# A nanobody against a WYL domain-containing protein

The target is a WYL domain-containing protein from Bacillaceae: MHQLLNRSMIEHLPLEIIYHARDQSISQRLIRVIRMEEACCVAYCYTRKQVRTFRWDGILAVAVFRKNKGTEKRSGA

The starting nanobody, numbered sequentially along its chain: QVQLQESGGGLVQAGGSLRLSCAASGSISSFSYVGWYRQAPGKQREFVAISFRGGTHYAGSVKGRFTISRDNAKNTVYLQMNSLEPEDTAVYYCNVLSYGTQYWGQGTQVTVSA

Predicted complex (target, then binder):
Amino acid sequence: MHQLLNRSMIEHLPLEIIYHARDQSISQRLIRVIRMEEACCVAYCYTRKQVRTFRWDGILAVAVFRKNKGTEKRSGA
Amino acid sequence: QVQLQESGGGLVQAGGSLRLSCAASGSISSFSYVGWYRQAPGKQREFVAISFRGGTHYAGSVKGRFTISRDNAKNTVYLQMNSLEPEDTAVYYCNVLSYGTQYWGQGTQVTVSA
Repeated sequence: MHQLLNRSMIEHLPLEIIYHARDQSISQRLIRVIRMEEACCVAYCYTRKQVRTFRWDGILAVAVFRKNKGTEKRSGA
Repeated sequence: QVQLQESGGGLVQAGGSLRLSCAASGSISSFSYVGWYRQAPGKQREFVAISFRGGTHYAGSVKGRFTISRDNAKNTVYLQMNSLEPEDTAVYYCNVLSYGTQYWGQGTQVTVSA
């Protein structure tokens, strides 16, 4: 169990993962962990806009999502 | 279109070291994800090491022995393999993702003799 996945669940922190599916495909997913189960992670997948199940052995890498700094939405201007 | 070329494989005795290189046609700094995978004869391709968003991740069987790194100036990703074992014998591939598409190199053979 990765500490970062637990933070996502507790703190509602969006994460990027690298997921290795059973068909050998590799994908990058943006998720927020809802709950952790014995064999899998249940998470909201922002890319698919739906709840998905991710096997623990398919989650190869995890990183905190960081928004692009180039977005100029601060209205204090 | 991304092209990847692995190099640095070869024959080495158990306990030895090799450094694999993966050269990319595009700028390696533009890929948030770069991975190393391997495939032994008769087996499915398996995960070895990933560089993702400045972090690194390793398969349990290679952790502590293998190190992934990047050199943006040389536009190259490396896999340093130390304390090699016969079970590390495989074709090693590098992989990137670009706009949802997987790109793979042609592979480099690593053979570890007892």

Every structure and binding change here comes from a computational model, and none has been observed experimentally.

## CDR2 and its neighbours on the target's strands

Should I50Y+F52G count as a gain in binding over the starting design? No, a large loss is predicted. Both positions lie in CDR2, where I50 rests against target L60 and the F52 ring lies across target E16, I18, Q28, A61 and A63. The variant cannot be placed reliably. Glycine removes a broad nonpolar surface and tyrosine adds bulk nearby, so either could be responsible.

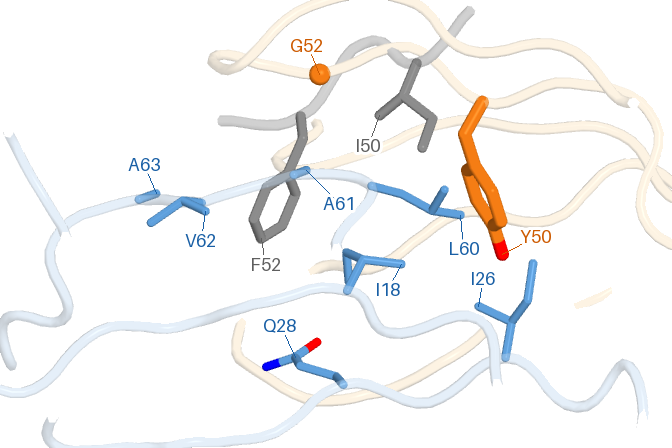
F52G+I50Y near target I18, L60 and A61, with old side chains gray, new ones orange and target residues blue. These views use one predicted model apiece and draw its polar contacts as dashes; some don't hold up in repeat predictions, and the text doesn't count them.

Does Y33L+R53Y+N95H bind more tightly, more loosely or the same? Far more loosely, the model predicts, and it settles on no arrangement. In the starting nanobody, Y33 of CDR1 covers target I18 and I26, R53 of CDR2 forms a salt bridge with target E16, and N95 of CDR3 grazes target I26. Losing both a ring and a charge pair is a plausible cause.

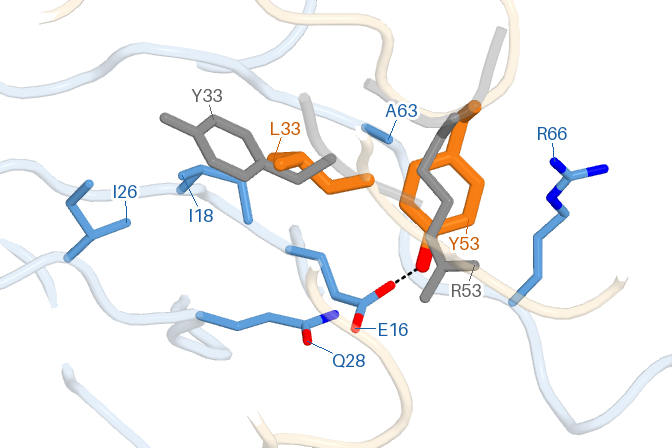
R53Y+Y33L near target E16, I18 and I26.

What does F52I+R53Y+L97W do to complex formation? It is predicted to be strongly disfavoured, with no dependable binding geometry. The nanobody gives up the F52 ring and the R53 charge together. In CDR3, L97 originally meets target I26 and S27, and tryptophan may be too bulky there, though this trial cannot separate the effects.

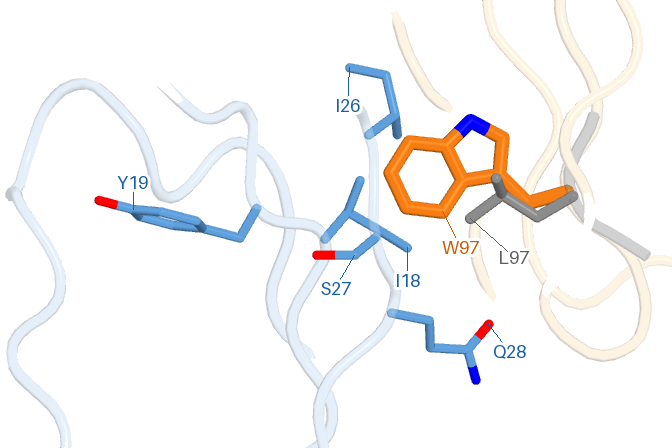
L97W, overlaid on the earlier pose, near target I26 and S27.

Might F52E+Q102V bind more poorly? Yes, much poorer binding is expected, and the variant's position is uncertain. Glutamate would bring a negative charge to a largely nonpolar patch beside the target's own acidic E16. Valine drops the amide of Q102, a CDR3 residue lying against target S25 and I26.

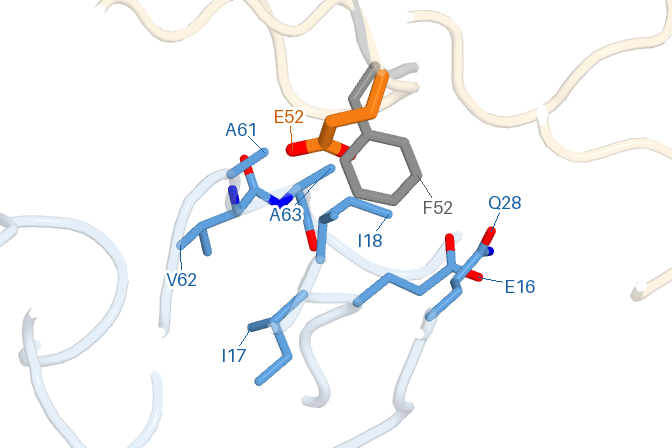
F52E, overlaid on the earlier pose, near target E16, I18 and A61.

Would Y33V+F52Y+L97I disrupt binding? Yes, severely, according to the prediction, which offers no trustworthy complex. Two mutations look mild: F52Y adds a hydroxyl and L97I rearranges a hydrocarbon. Valine, however, probably cannot span target I18 and I26 as the nanobody's Y33 does. The milder mutations may contribute too.

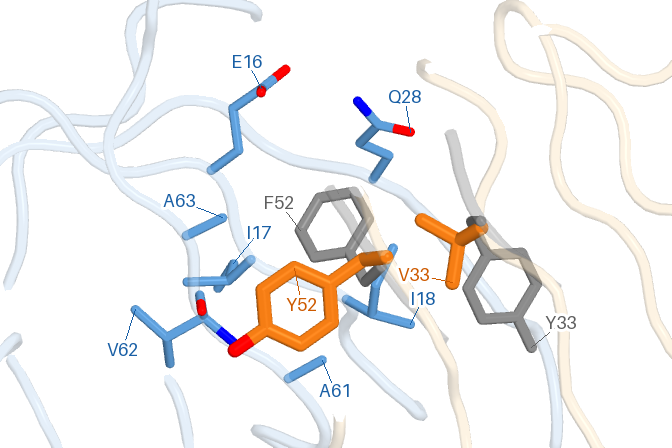
F52Y+Y33V, overlaid on the earlier pose, near target I18, Q28 and A61.

Is Y33M+F52D+L97W harmful or helpful? Very harmful, by the model's account, and again no placement is reliable. Both aromatic rings that meet target I18 are gone, replaced by a flexible chain and a short acid. Burying an acid is costly because it must shed water, and tryptophan at nanobody position 97 may add crowding.

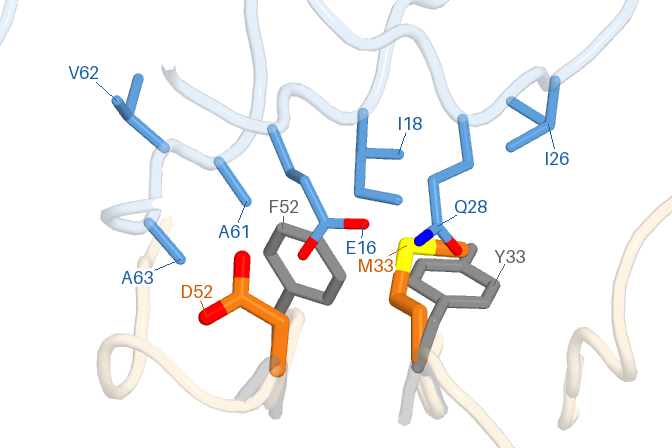
F52D+Y33M, overlaid on the earlier pose, near target E16, I18 and I26.

Does I50G+F52R gain binding? No, it is predicted to lose a great deal, leaving the complex undefined. Arginine might in principle pair with target E16, but it is a poor substitute for a phenyl ring over target I18 and A61. Glycine also removes the side chain that met target L60.

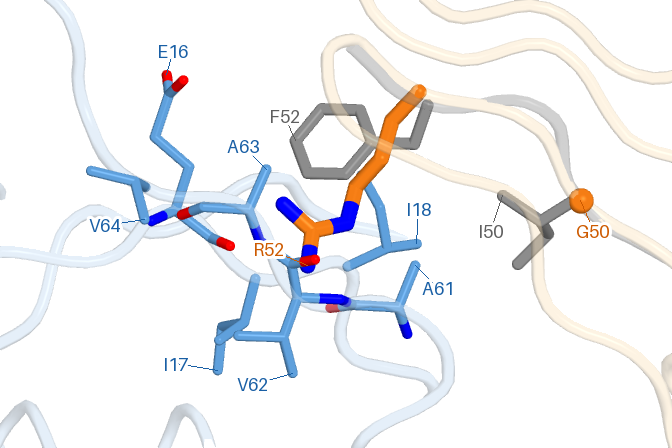
F52R+I50G, overlaid on the earlier pose, near target E16, I18 and A61.

## The polar contacts of CDR1 and CDR2

Is S32N+R53I tighter, looser or unchanged? Much looser in the prediction, with no clear placement. The nanobody's S32 hydrogen-bonds to target Q28, and the longer asparagine may not reproduce that geometry. Isoleucine cannot form a salt bridge with target E16. Both aromatic rings remain, which suggests that they are not enough alone. None of the mutations so far is kept.

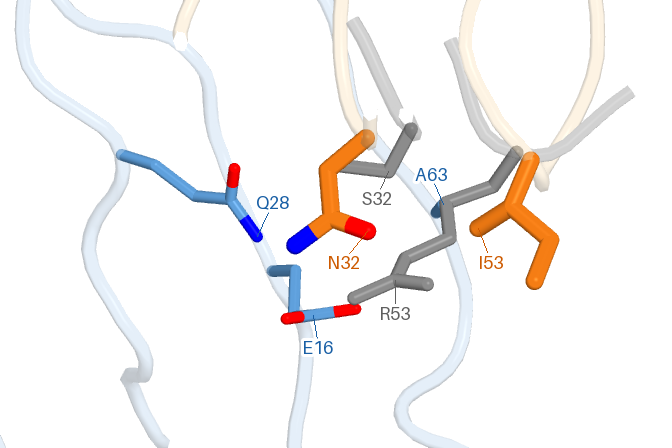
R53I+S32N, overlaid on the earlier pose, near target E16, Q28 and A63.

## Position 57 and CDR3

How does H57Y+L97G+G100R affect complex formation? It is predicted to be favoured over the starting design. In CDR2, H57 meets only target A61. The longer tyrosine keeps that contact, reaches target M1 and hydrogen-bonds to the backbone of target V62. In CDR3, G97 gives up leucine's contacts with target I26 and S27, and R100, like the glycine before it, has no lasting contact.

Elsewhere, nanobody Y99 gains a hydrogen bond to target E16 and nanobody I50 reaches target I18, while nanobody Q102 leaves target S25. Moving a flexible glycine may let CDR3 settle differently, but no single mutation can be credited. All three are carried forward in the best design so far.

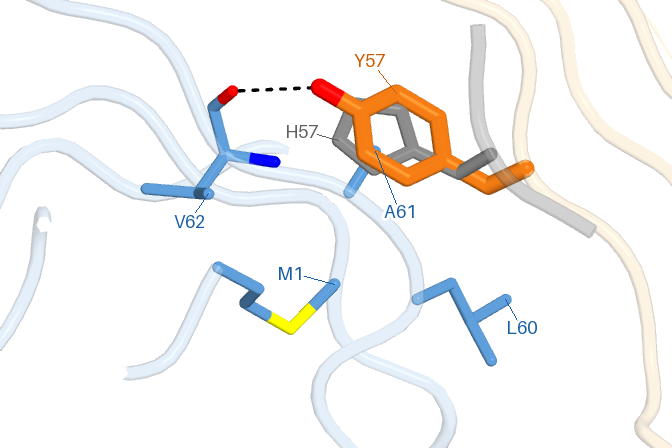
H57Y near target M1, A61 and V62.

Might adding Y57W+Q102N make binding poorer? No, the model expects better binding. Tryptophan loses the contact with target M1 and the backbone hydrogen bond, but lays its broad ring against target A61 and V62. Asparagine, one carbon shorter than glutamine, preserves the contact with target I26 and a hydrogen bond to its backbone. Nanobody N95 now also sits against that isoleucine. A snugger fit may outweigh the lost bond, though the two mutations are not tested apart. Both join the best design so far.

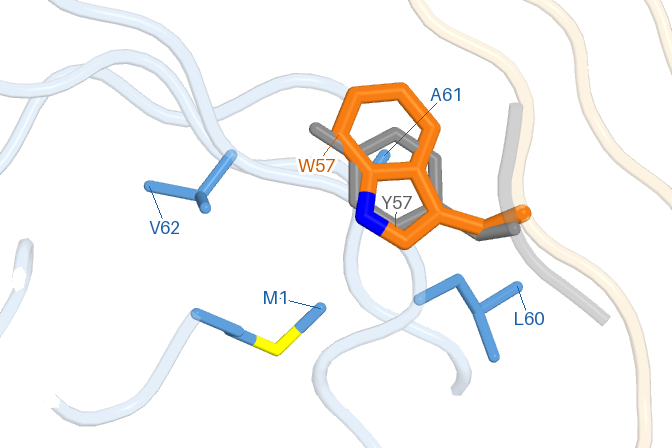
Y57W near target M1, A61 and V62.

## The loops around target E16, I26 and Q28

Would R53T+S98R+Y99N disrupt binding relative to the best design so far? Yes, it is predicted to weaken. Nanobody Y99 lies along target E16, Q28, R29 and L30 and hydrogen-bonds to E16, whereas N99 offers only hydrogen bonds to target Q28 through its own backbone. T53 loses the salt bridge and just brushes target A63, and R98 stays as peripheral as serine. Nanobody F52 also parts from target Q28. The new bonds apparently do not repay the lost ring and the lost partners of target E16.

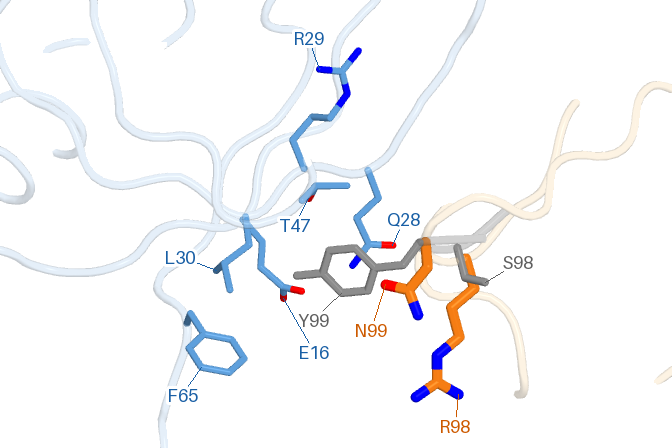
Y99N+S98R near target E16, Q28, R29 and L30.

Does Y33P+R53N+Y99S help or harm? It harms greatly, the model suggests, and the nanobody shifts. In the best design so far, Y33 touches target I18, I26 and Q28 and hydrogen-bonds to the I26 backbone, but proline retains only I18. N53 trades the salt bridge with target E16 for a hydrogen bond, and S99 makes no persistent contact. Nanobody S32 also loses its bond to target Q28. The smaller side chains seem unable to hold this surface.

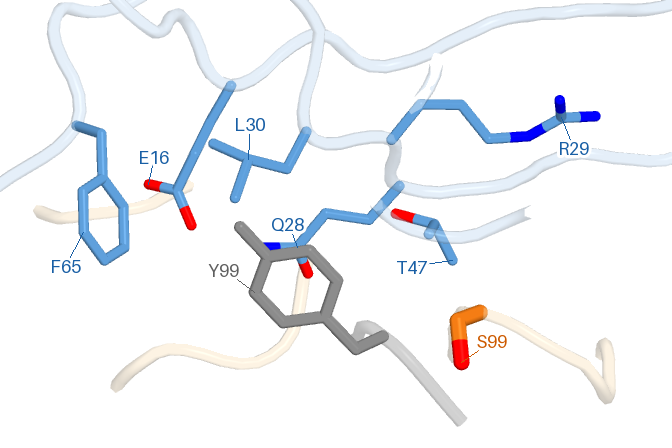
Y99S near target E16, Q28, R29 and L30.

Should Y33E+F52Y+Y99F be considered a gain? No, a large loss is predicted, without a reliable structure. Glutamate puts a charge where nanobody Y33 covers the target's isoleucines, F52Y adds a hydroxyl to a closely surrounded ring, and Y99F removes the hydroxyl that can bond to target E16. Any of these could matter.

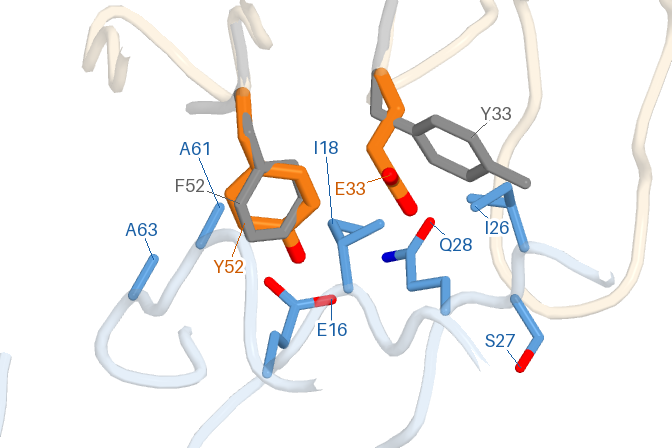
F52Y+Y33E, overlaid on the earlier pose, near target I18, I26 and Q28.

What is the verdict on S98Y+Y99Q+N102L: tighter, looser or the same? Far looser, as modelled, with a shifted nanobody. Neither Y98 nor Q99 holds on to the target, so a tyrosine one position earlier does not stand in for Y99 here. L102 still touches target I26 but loses the backbone hydrogen bond. Nanobody Y33 comes away from target I26 and Q28, showing how CDR3 mutations can reach another loop's contacts.

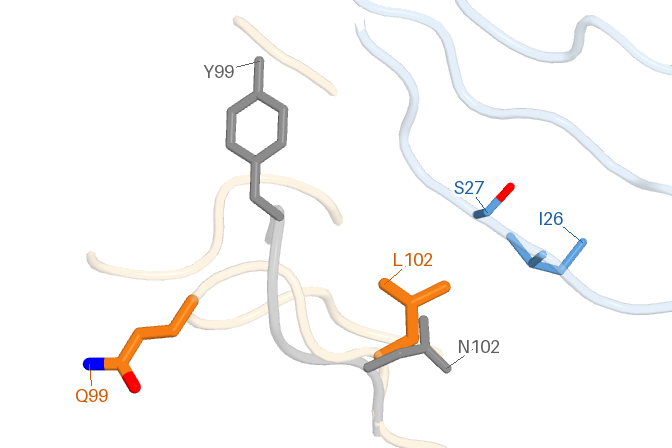
Y99Q+N102L, with the old binder overlaid on the new pose, near target I26 and S27.

What happens to complex formation with Y33D+Y99F? It is predicted to be heavily disfavoured, and the binding geometry is unresolved. Aspartate is short and charged, a poor match for target I18 and I26. Phenylalanine keeps a ring but cannot hydrogen-bond to target E16. Since Y99F only ever appears with an acid at nanobody position 33, the value of that hydroxyl stays uncertain.

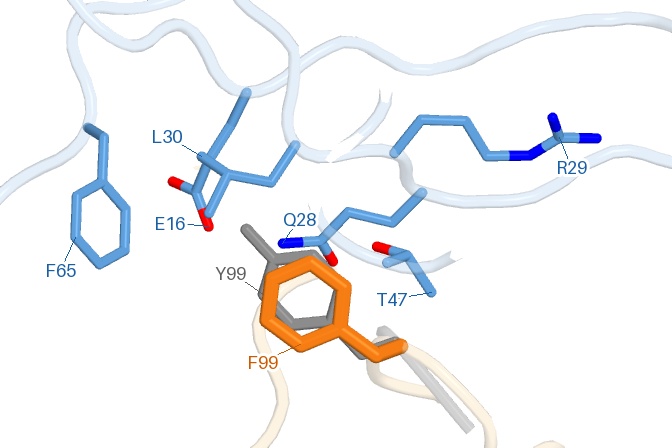
Y99F near target E16, Q28, R29 and L30.

## CDR2 and the patch around target I18 and L60

Might F52H+R53H bind more poorly? Yes, far poorer binding is expected. H52 keeps target I18 and A61 and hydrogen-bonds to target Q28, but loses phenylalanine's contacts with target E16, V62 and A63. H53, probably mostly uncharged, replaces the salt bridge to target E16 with a hydrogen bond. Nanobody Y33 also loses its bond to the target's backbone. The new hydrogen bonds seem a poor exchange for nonpolar coverage and charge pairing.

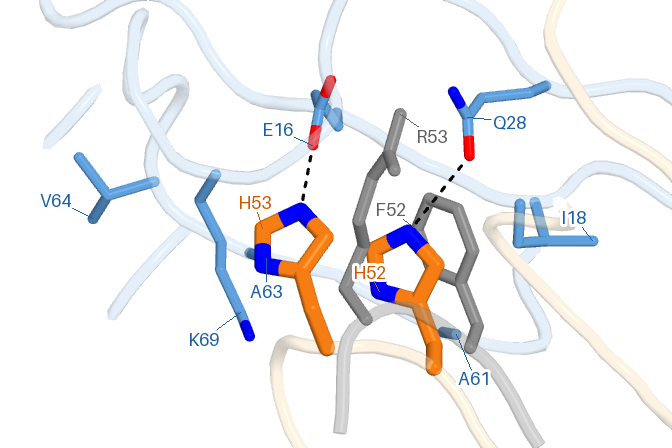
F52H+R53H near target E16, I18, Q28 and A61.

Would F52R+R53K disrupt binding? Yes, drastically in the model, which places the nanobody differently. R52 abandons the phenylalanine's patch to lie against target L60 and hydrogen-bond to its backbone. K53 keeps a positive charge yet finds no stable partner. With the whole nanobody moved, this says little about whether lysine alone could replace arginine.

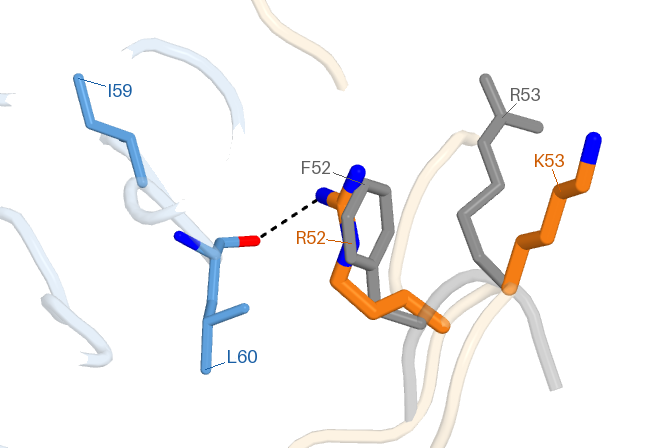
F52R+R53K, with the old binder overlaid on the new pose, near target I59 and L60.

Is I50Y+N95Q+N102L harmful or helpful? Very harmful, the prediction says, and the nanobody shifts. Y50 keeps target L60, reaches I26 and hydrogen-bonds to H20, but leaves I18. Q95 slips from target I26 to skim I18, while L102 loses its backbone bond and moves to target E16 and I18. Nanobody Y33 loses its backbone bond too, and framework Y37 leaves target L60. The larger side chains may gain contacts by displacing established ones.

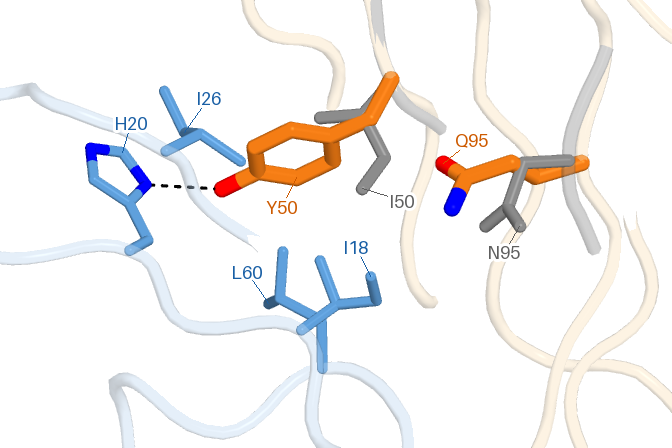
I50Y+N95Q, with the old binder overlaid on the new pose, near target I18, H20, I26 and L60.

## The interface as a whole

The best design overall carries H57W+L97G+G100R+Q102N. It is predicted to bind far better than the starting nanobody, and its interface is modelled with confidence.

Its sequence is: QVQLQESGGGLVQAGGSLRLSCAASGSISSFSYVGWYRQAPGKQREFVAISFRGGTWYAGSVKGRFTISRDNAKNTVYLQMNSLEPEDTAVYYCNVGSYRTNYWGQGTQVTVSA

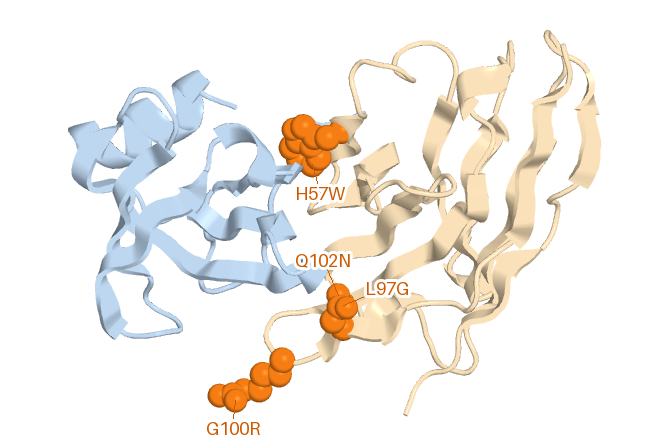
The whole final complex, with the target pale blue, the nanobody pale orange and side chains that differ from the start as orange spheres.

What does this target want from a binder? Because every trial combines mutations, preferences at single positions remain inferences. The predictions favour broad nonpolar coverage of the target's strands at I18, I26 and L60 to A63. The nanobody supplies it with Y33, F52, a compact I50 and a large ring at position 57, supported by framework Y37, F47 and W104.

They also favour well-placed polar partners. Target E16 pairs with nanobody R53 and Y99, whose ring extends along target Q28 to L30. Target Q28 bonds to the nanobody's small S32, and the backbone of target I26 bonds to nanobody Y33 and N102, with nanobody N95 alongside. Glycine at 97 and arginine at 100 belong to the favoured CDR3, although neither steadily touches the target.

The predictions argue against small or charged replacements for the nanobody's rings at 33 and 52, giving up R53 or Y99, tyrosine or glycine at 50, and a purely nonpolar side chain at 102.